Designing a nanobody against an archaeal PadR domain

This site asks a binder to cover exposed hydrophobic side chains while satisfying the charged and polar groups among them. It lies on helices and loops of the transcription regulator PadR N-terminal domain-containing protein from a Candidatus Bathyarchaeota archaeon. Nothing here is measured: structures and effects on binding are all computed.

Target sequence: MPRPKGSLGETKLKILAIICFNERCNEHSYGYNVWLKLKEKFHCYMNDGGLRNVYHHLESLYRLGLIMKNGNVKVNGAPPRMTYVLTESGKALKDKYEKYLKLLM

Starting nanobody (VHH): EVKLVESGGGLVQPGGSLRLSCAASGSNFRIYLMGWYRQTPGKQRDLVADISINGSTLYGDSVKGRFTISRDNTKNTVYLQMNSLKPEDTAVYYCYGRRSSSEEYWGQGTQVTVSS

Folding the sequences together gives this model.
């Protein structure tokens, strides 16, 4: 079920910032590289199933209409990966995740 | 391969203005993000401003409203208009650019000094 306003947690905002950052660099966002950024830049502790948690967050953001699926890309040595981009609604939340975007810079 | 060349730094009185420029040369590739960081001795570089190839901007909190970033995509050149300068703006200003999330370039820096 999508959750209305005020349901976005810190991890979801960080994910929006990561997708925004990747788009500004003209690069794809997919579960694995979002997960790597969460670990490397935000030190998020995603215990057992950390990557699985990222996919759950991405699905939640998709259901909320804040991101949309943008096709698959081939990643060398791996199965094709679903990519994501911000919707206009996701872009409109920039003031909520801007502090995290600045930390990625 | 890609070289970033800054210009426009110098000495200015408080309340004054400067305009920095930075041009990318030595490459035919697009530079998707261009911008400026600054650094005072003993501190980390801080984001001043950046601008994407599509015009999306991001500003540091201490410069919002006083500084304006812009770019000319045909010249791969970024500009920083700095108004209402304060002594606290004194720093070495570094141009930076990104061709990807993992490929970034830095200029050698230009000194900006705001002092009576």
């Amino acid at each position: 079920m999508p959750r209305p306003k005020g349901s976005l947690g810190e991890t979801k905002l960080k994910i929006l910032a990561i997708i925004c950052f990747n788009e500004r660099c003209n690069e794809h966002s997919y579960g694995y590289n979002v997960w790597l950024k969460l670990k490397e830049k935000f030190h998020c502790y995603m215990n057992d199933g950390g990557l699985r948690n990222v996919y759950h967050h991405l699905e939640s953001l998709y259901r909320l209409g804040l991101i949309m699926k943008n096709g698959n890309v081939k990643v060398n040595g791996a199965p094709p990966r679903m990519t994501y981009v911000l919707t206009e609604s996701g872009k409109a939340l920039k003031d909520k995740y801007e502090k995290y975007l600045k930390l990625l810079m | 391969e890609v070289k970033l060349v800054e210009s426009g730094g110098g000495l200015v009185q408080p309340g004054g203005s400067l305009r920095l420029s930075c041009a990318a040369s030595g490459s035919n590739f697009r530079i998707y993000l261009m911008g400026w960081y600054r650094q005072t001795p003993g501190k980390q570089r801080d984001l001043v401003a950046d601008i994407s190839i599509n015009g999306s901007t991001l500003y540091g909190d201490s410069v919002k409203g006083r500084f304006t970033i812009s770019r000319d995509n045909t010249k791969n050149t970024v500009y920083l208009q700095m108004n209402s300068l304060k002594p606290e703006d004194t720093a070495v200003y570094y141009c930076y650019g990104r061709r990807s999330s993992s490929e970034e370039y830095w200029g050698q820096g230009t000194q900006v000094t705001v002092s009576s």

Numbering is sequential along each chain, with no antibody scheme. The target offers nonpolar surface at F21, C25, L101 and M105, positive charges at R24, K94 and K102, and negative charges at E27 and E98. The nanobody meets these with all three CDR loops and some framework residues. Each design makes one or two swaps in the parent, meaning the best design so far, and is compared with it.

Design 1. The starting nanobody receives L to Y at position 58 in CDR2 and S to T at position 101 in CDR3. L58 rests against the target's E98, L101 and K102, while S101 touches target F21 and C25 and hydrogen-bonds to E27. Predicted binding trails far behind that of the parent. The variant cannot be placed reliably on the target. Tyrosine may be too bulky for the leucine's place, but this pair alone cannot show which swap is responsible.

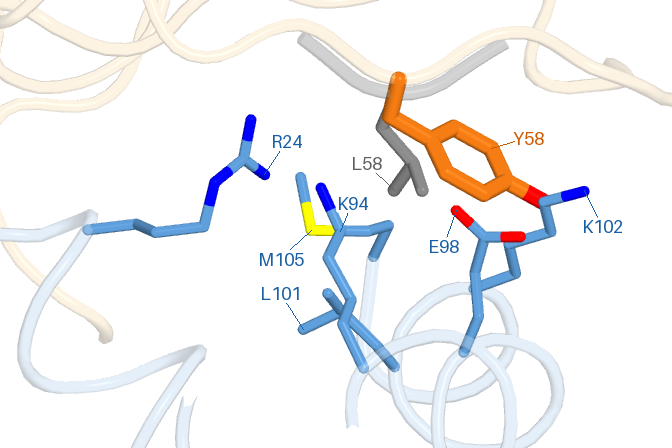
L to Y at position 58, laid onto the parent's pose, with the old side chain gray, the new one orange and target residues, including E98, L101 and K102, blue. Here and below, any dashes link polar atoms that lie close in one sampled model; only those that persist from model to model count as bonds in the text.

Design 2. The swap is Y to R at position 59 in CDR2, where the backbone hydrogen-bonds to target K102. The variant is expected to bind worse than the parent. Its position on the target is uncertain. Arginine could in principle make the same backbone bond, so the ring may matter for supporting the loop, or added positive charge may be unwelcome near that lysine.

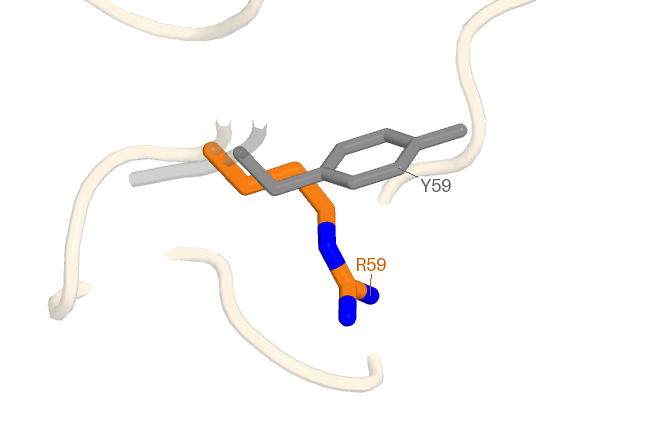
Y to R at position 59, with no target residue near enough to be drawn.

Design 3. S to P at position 101 replaces the serine that touches target F21 and C25 and bonds to E27 through both backbone and side chain. Modelled binding strength seems far lower than for the parent, and no dependable complex emerges. Proline has neither a hydroxyl nor a backbone NH, and it restricts the loop's shape, so it probably disrupts the pairing with E27.

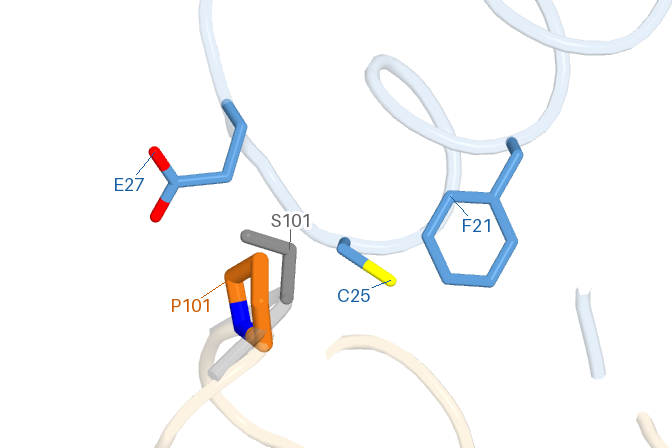
S to P at position 101, with target F21, C25 and E27.

Design 4. D to E at position 50 lengthens the CDR2 side chain that forms a salt bridge with target R24. The swap is predicted to yield a much looser binder, with no settled placement on the target. Since the charge is unchanged, the likely problem is geometry: an extra methylene may push the carboxylate past the spot where it meets the arginine.

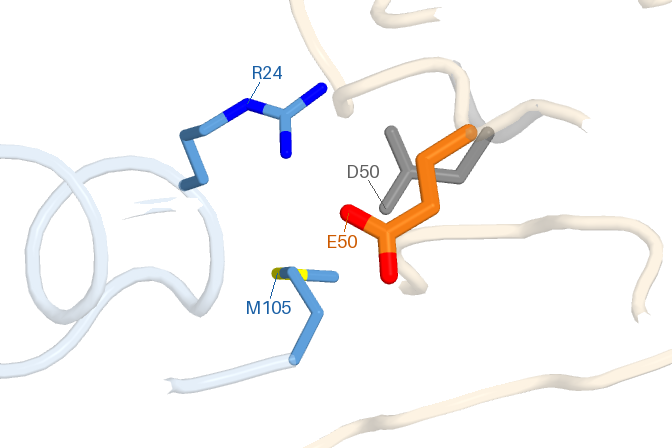
D to E at position 50, laid onto the parent's pose, with target R24 and M105.

Design 5. S to T at position 101 now comes alone, adding a methyl group to the residue beside target F21, C25 and E27. Computed binding surpasses that of the parent, and this design takes its place. Threonine keeps the serine's contacts and hydrogen bonds while adding packing against target N22 and E27, so it probably fills spare room without sacrificing the hydroxyl. This also points to the tyrosine at position 58 as the trouble in design 1.

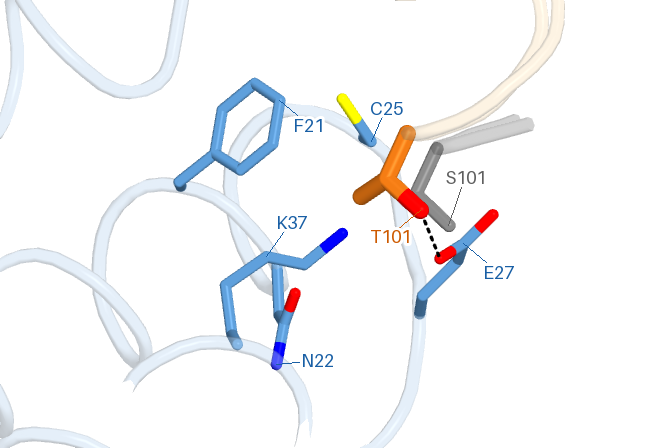
S to T at position 101, with target F21, N22, C25, E27 and K37.

Design 6. L to W at position 33 enlarges a CDR1 residue that, in the parent, lies against target R24, C25 and M105. The variant is predicted to bind far worse. No reliable arrangement of the two proteins is found, but a reasonable inference is that the rigid indole needs more room than these neighbours leave.

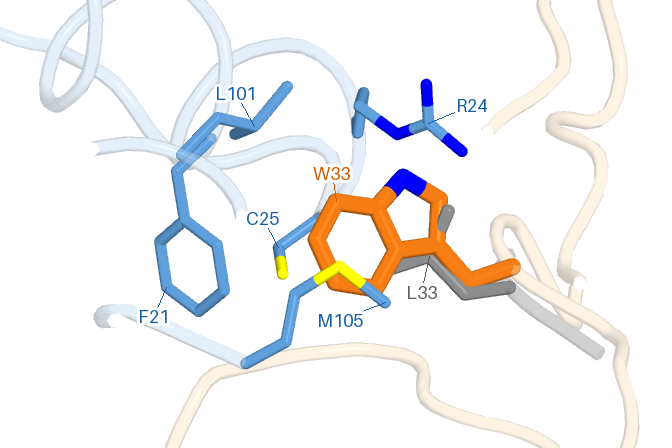
L to W at position 33, with target F21, R24, C25, L101 and M105.

Design 7. Y to L at position 59 comes with R to K at position 98 in CDR3. Y59 makes its backbone bond to target K102, and R98 leans on target F21. Predicted binding strength is far lower than for the parent. L59 and K98 both preserve those interactions, so the contacts neither explain the loss nor assign it to one swap.

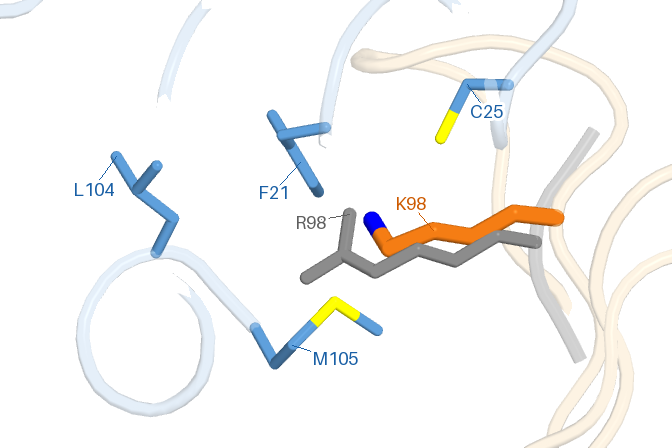
R to K at position 98, with target F21, C25, L104 and M105.

Design 8. R to K at position 98 is made by itself, keeping a positive charge on the residue next to target F21. It yields a looser binder than the parent in the prediction. Lysine still touches F21, and binder S52 gains contact with target R24, which leaves the cause unclear. The loss is smaller than in design 7, suggesting that leucine at position 59 carries a cost there too.

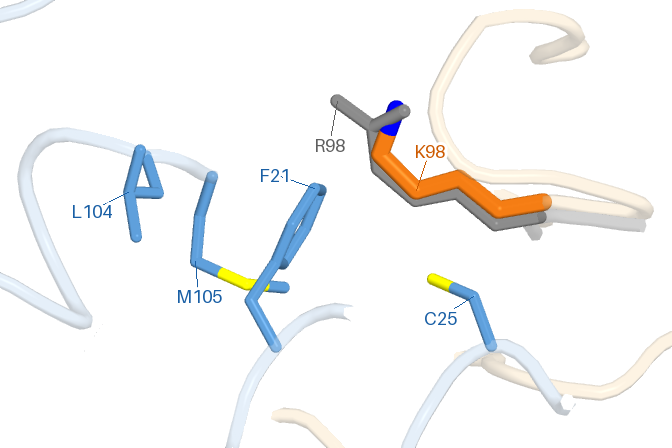
R to K at position 98, shown near target F21, C25, L104 and M105.

Design 9. S to D at position 56 puts a negative charge in CDR2, where serine hydrogen-bonds to target R24 through backbone and side chain. Modelled binding resembles that of the parent, which is retained. The aspartate only grazes R24, and the hydrogen bonds are gone. General attraction to the nearby positive charges may offset their loss.

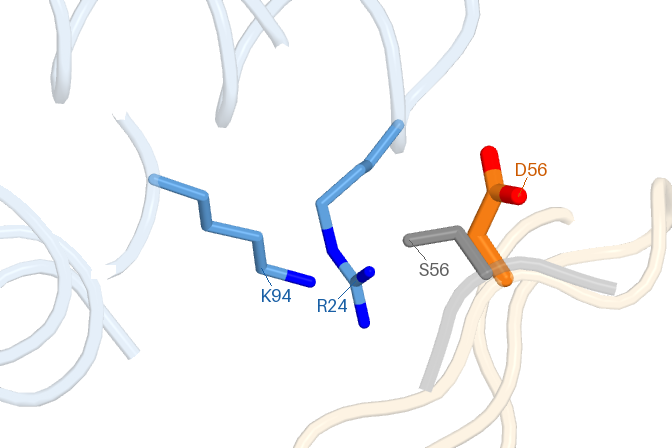
S to D at position 56, with target R24 and K94.

Design 10. Y to R at position 32 replaces a CDR1 ring that covers target C25 and N26 and hydrogen-bonds to N26. The variant is expected to bind far worse than the parent, and its bound position is unresolved. A flexible, charged arginine probably cannot reproduce the fit of a flat ring tipped with a hydroxyl.

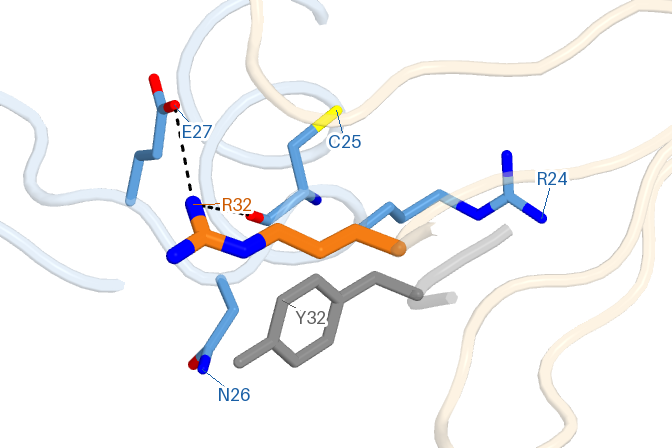
Y to R at position 32, with target R24, C25, N26 and E27.

Design 11. L to P at position 33 puts a compact ring in place of the leucine that meets target R24, C25 and M105. Computed binding strength seems higher than for the parent, so proline is carried forward alongside T101. P33 itself touches only C25, but binder S52 now reaches target R24 and binder S56 gains a hydrogen bond to target K94. A smaller, stiffer residue may let CDR2 settle closer, which would also fit the poor result with tryptophan.

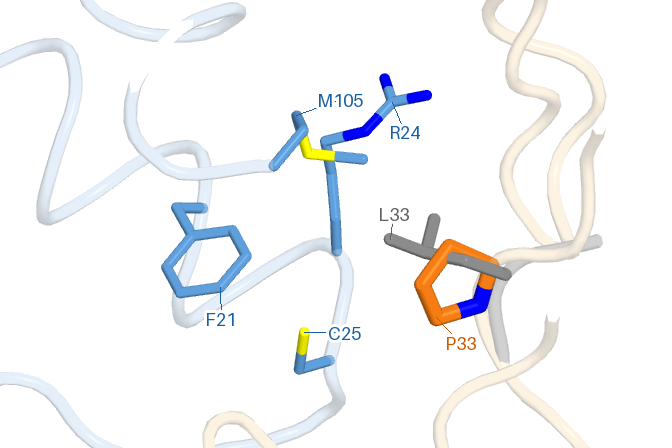
L to P at position 33, with target F21, R24, C25 and M105.

Design 12. S to T at position 52 in CDR2 is paired with R to K at position 98. The old residues contact target R24 and F21, respectively. Together the swaps are predicted to yield a looser binder than the parent. Both contacts persist and K98 also reaches target C25, but binder S56 loses its bond to target K94. That loss may contribute, though it cannot be traced to either swap.

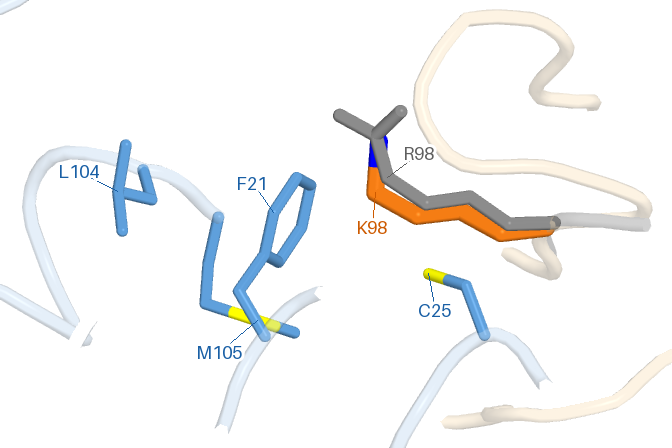
R to K at position 98, beside target F21, C25, L104 and M105.

Design 13. The swaps are S to E at position 52 and Y to F at position 59. S52 sits against target R24, and the backbone of Y59 bonds to target K102. Predicted binding falls far short of the parent's, with no trustworthy structure to inspect. Glutamate may be too long for the space beside R24 despite its complementary charge, but the missing tyrosine hydroxyl could also matter.

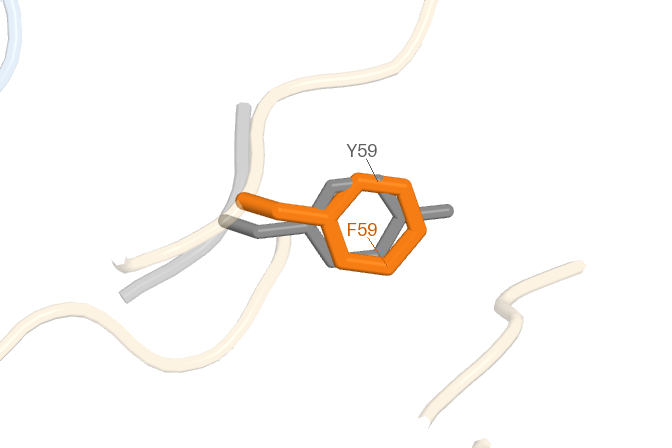
Y to F at position 59, with no target residue within drawing range.

Design 14. Y to W at position 32 accompanies T to I at position 57 in CDR2. Y32 touches target C25 and N26 and hydrogen-bonds to the latter, while the backbone of T57 bonds to target K94. The variant binds far worse than the parent, as modelled. I57 keeps the backbone bond, but W32 makes no consistent contact, and binder S52 loses touch with target R24. Losing the tyrosine is a plausible cause, in line with design 10, although the swaps are not separated.

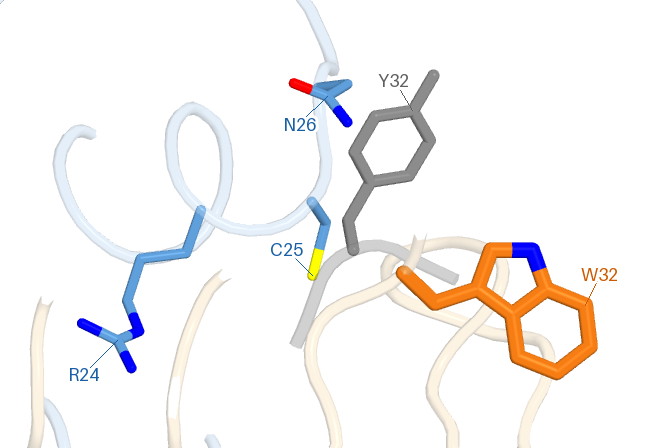
Y to W at position 32, with target R24, C25 and N26.

Design 15. I to K at position 51 and S to W at position 52 change adjacent CDR2 residues. I51 only brushes target R24, whereas S52 lies against it. Expected binding strength is far lower than for the parent, and the complex cannot be modelled with confidence. Tryptophan may crowd R24, and lysine may repel it or disturb the nanobody's own packing.

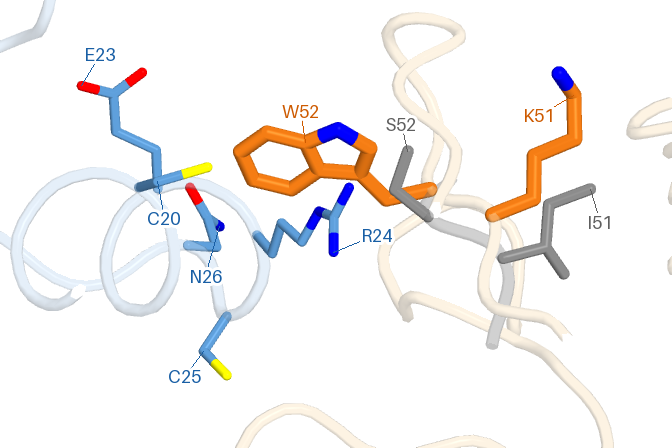
S to W at position 52 and I to K at position 51, with target C20, E23, R24, C25 and N26.

Design 16. S to D at position 56 is combined with R to K at position 98. In the parent, S56 hydrogen-bonds to target R24 and K94, and R98 rests on target F21. The pair is predicted to yield a tighter binder and becomes the parent. D56 keeps the backbone bond to R24 and forms salt bridges with both R24 and K94. K98 retains F21, and both it and binder P33 gain contact with target M105. Neither swap helps alone in designs 8 and 9, where position 33 is leucine, so proline may bring the aspartate within reach of both charges. The two swaps could also depend on each other, and neither can take sole credit.

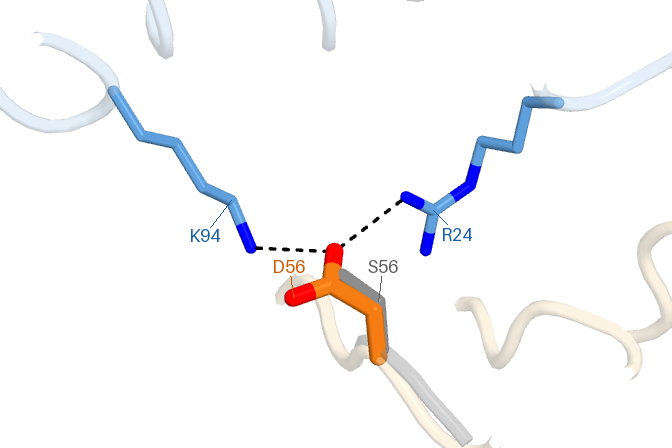
S to D at position 56, with target R24 and K94.

Design 16 is the best overall, with a confidently modelled interface and predicted binding far better than at the start. It carries L to P at position 33, S to D at position 56, R to K at position 98 and S to T at position 101.

Final sequence: EVKLVESGGGLVQPGGSLRLSCAASGSNFRIYPMGWYRQTPGKQRDLVADISINGDTLYGDSVKGRFTISRDNTKNTVYLQMNSLKPEDTAVYYCYGKRSTSEEYWGQGTQVTVSS

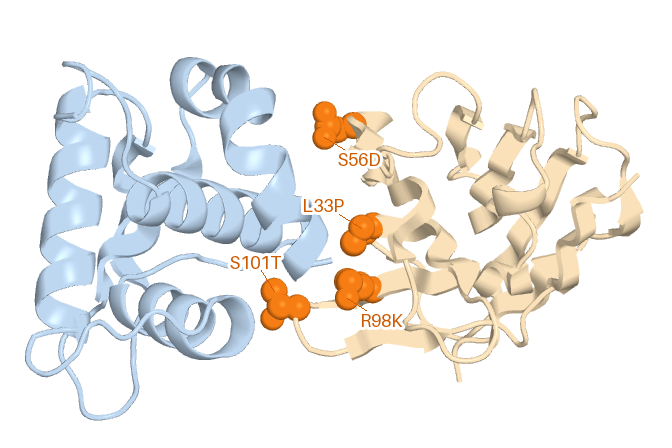
The whole final complex, with the target pale blue, the binder pale orange and the side chains that differ from the start as orange spheres.

The predictions favor a binder that meets target R24 and K94 with short acidic side chains: aspartate at position 50 and, in the company of P33 and K98, at position 56. Along the target's F21 to E27 stretch, they favor tyrosine at binder position 32 and threonine at 101, each combining packing with hydrogen bonding. Compact residues suit the area around target R24, with proline at position 33 and serine at 52. Lysine at position 98 spans target F21 and M105, but is favored only in the final combination.

Toward the target's C-terminus, the predictions favor keeping binder L58 against the helix and Y59 beside it. Framework Y37 and D61 supply a hydrogen bond to the backbone of target M105 and a salt bridge to target K102, though neither is varied here. The predictions disfavor extra bulk at positions 33 and 58, a longer acid at 50, proline at 101 and arginine at 32 or 59. Larger residues at 52 and tryptophan at 32 also look best avoided, on the weaker evidence of paired swaps.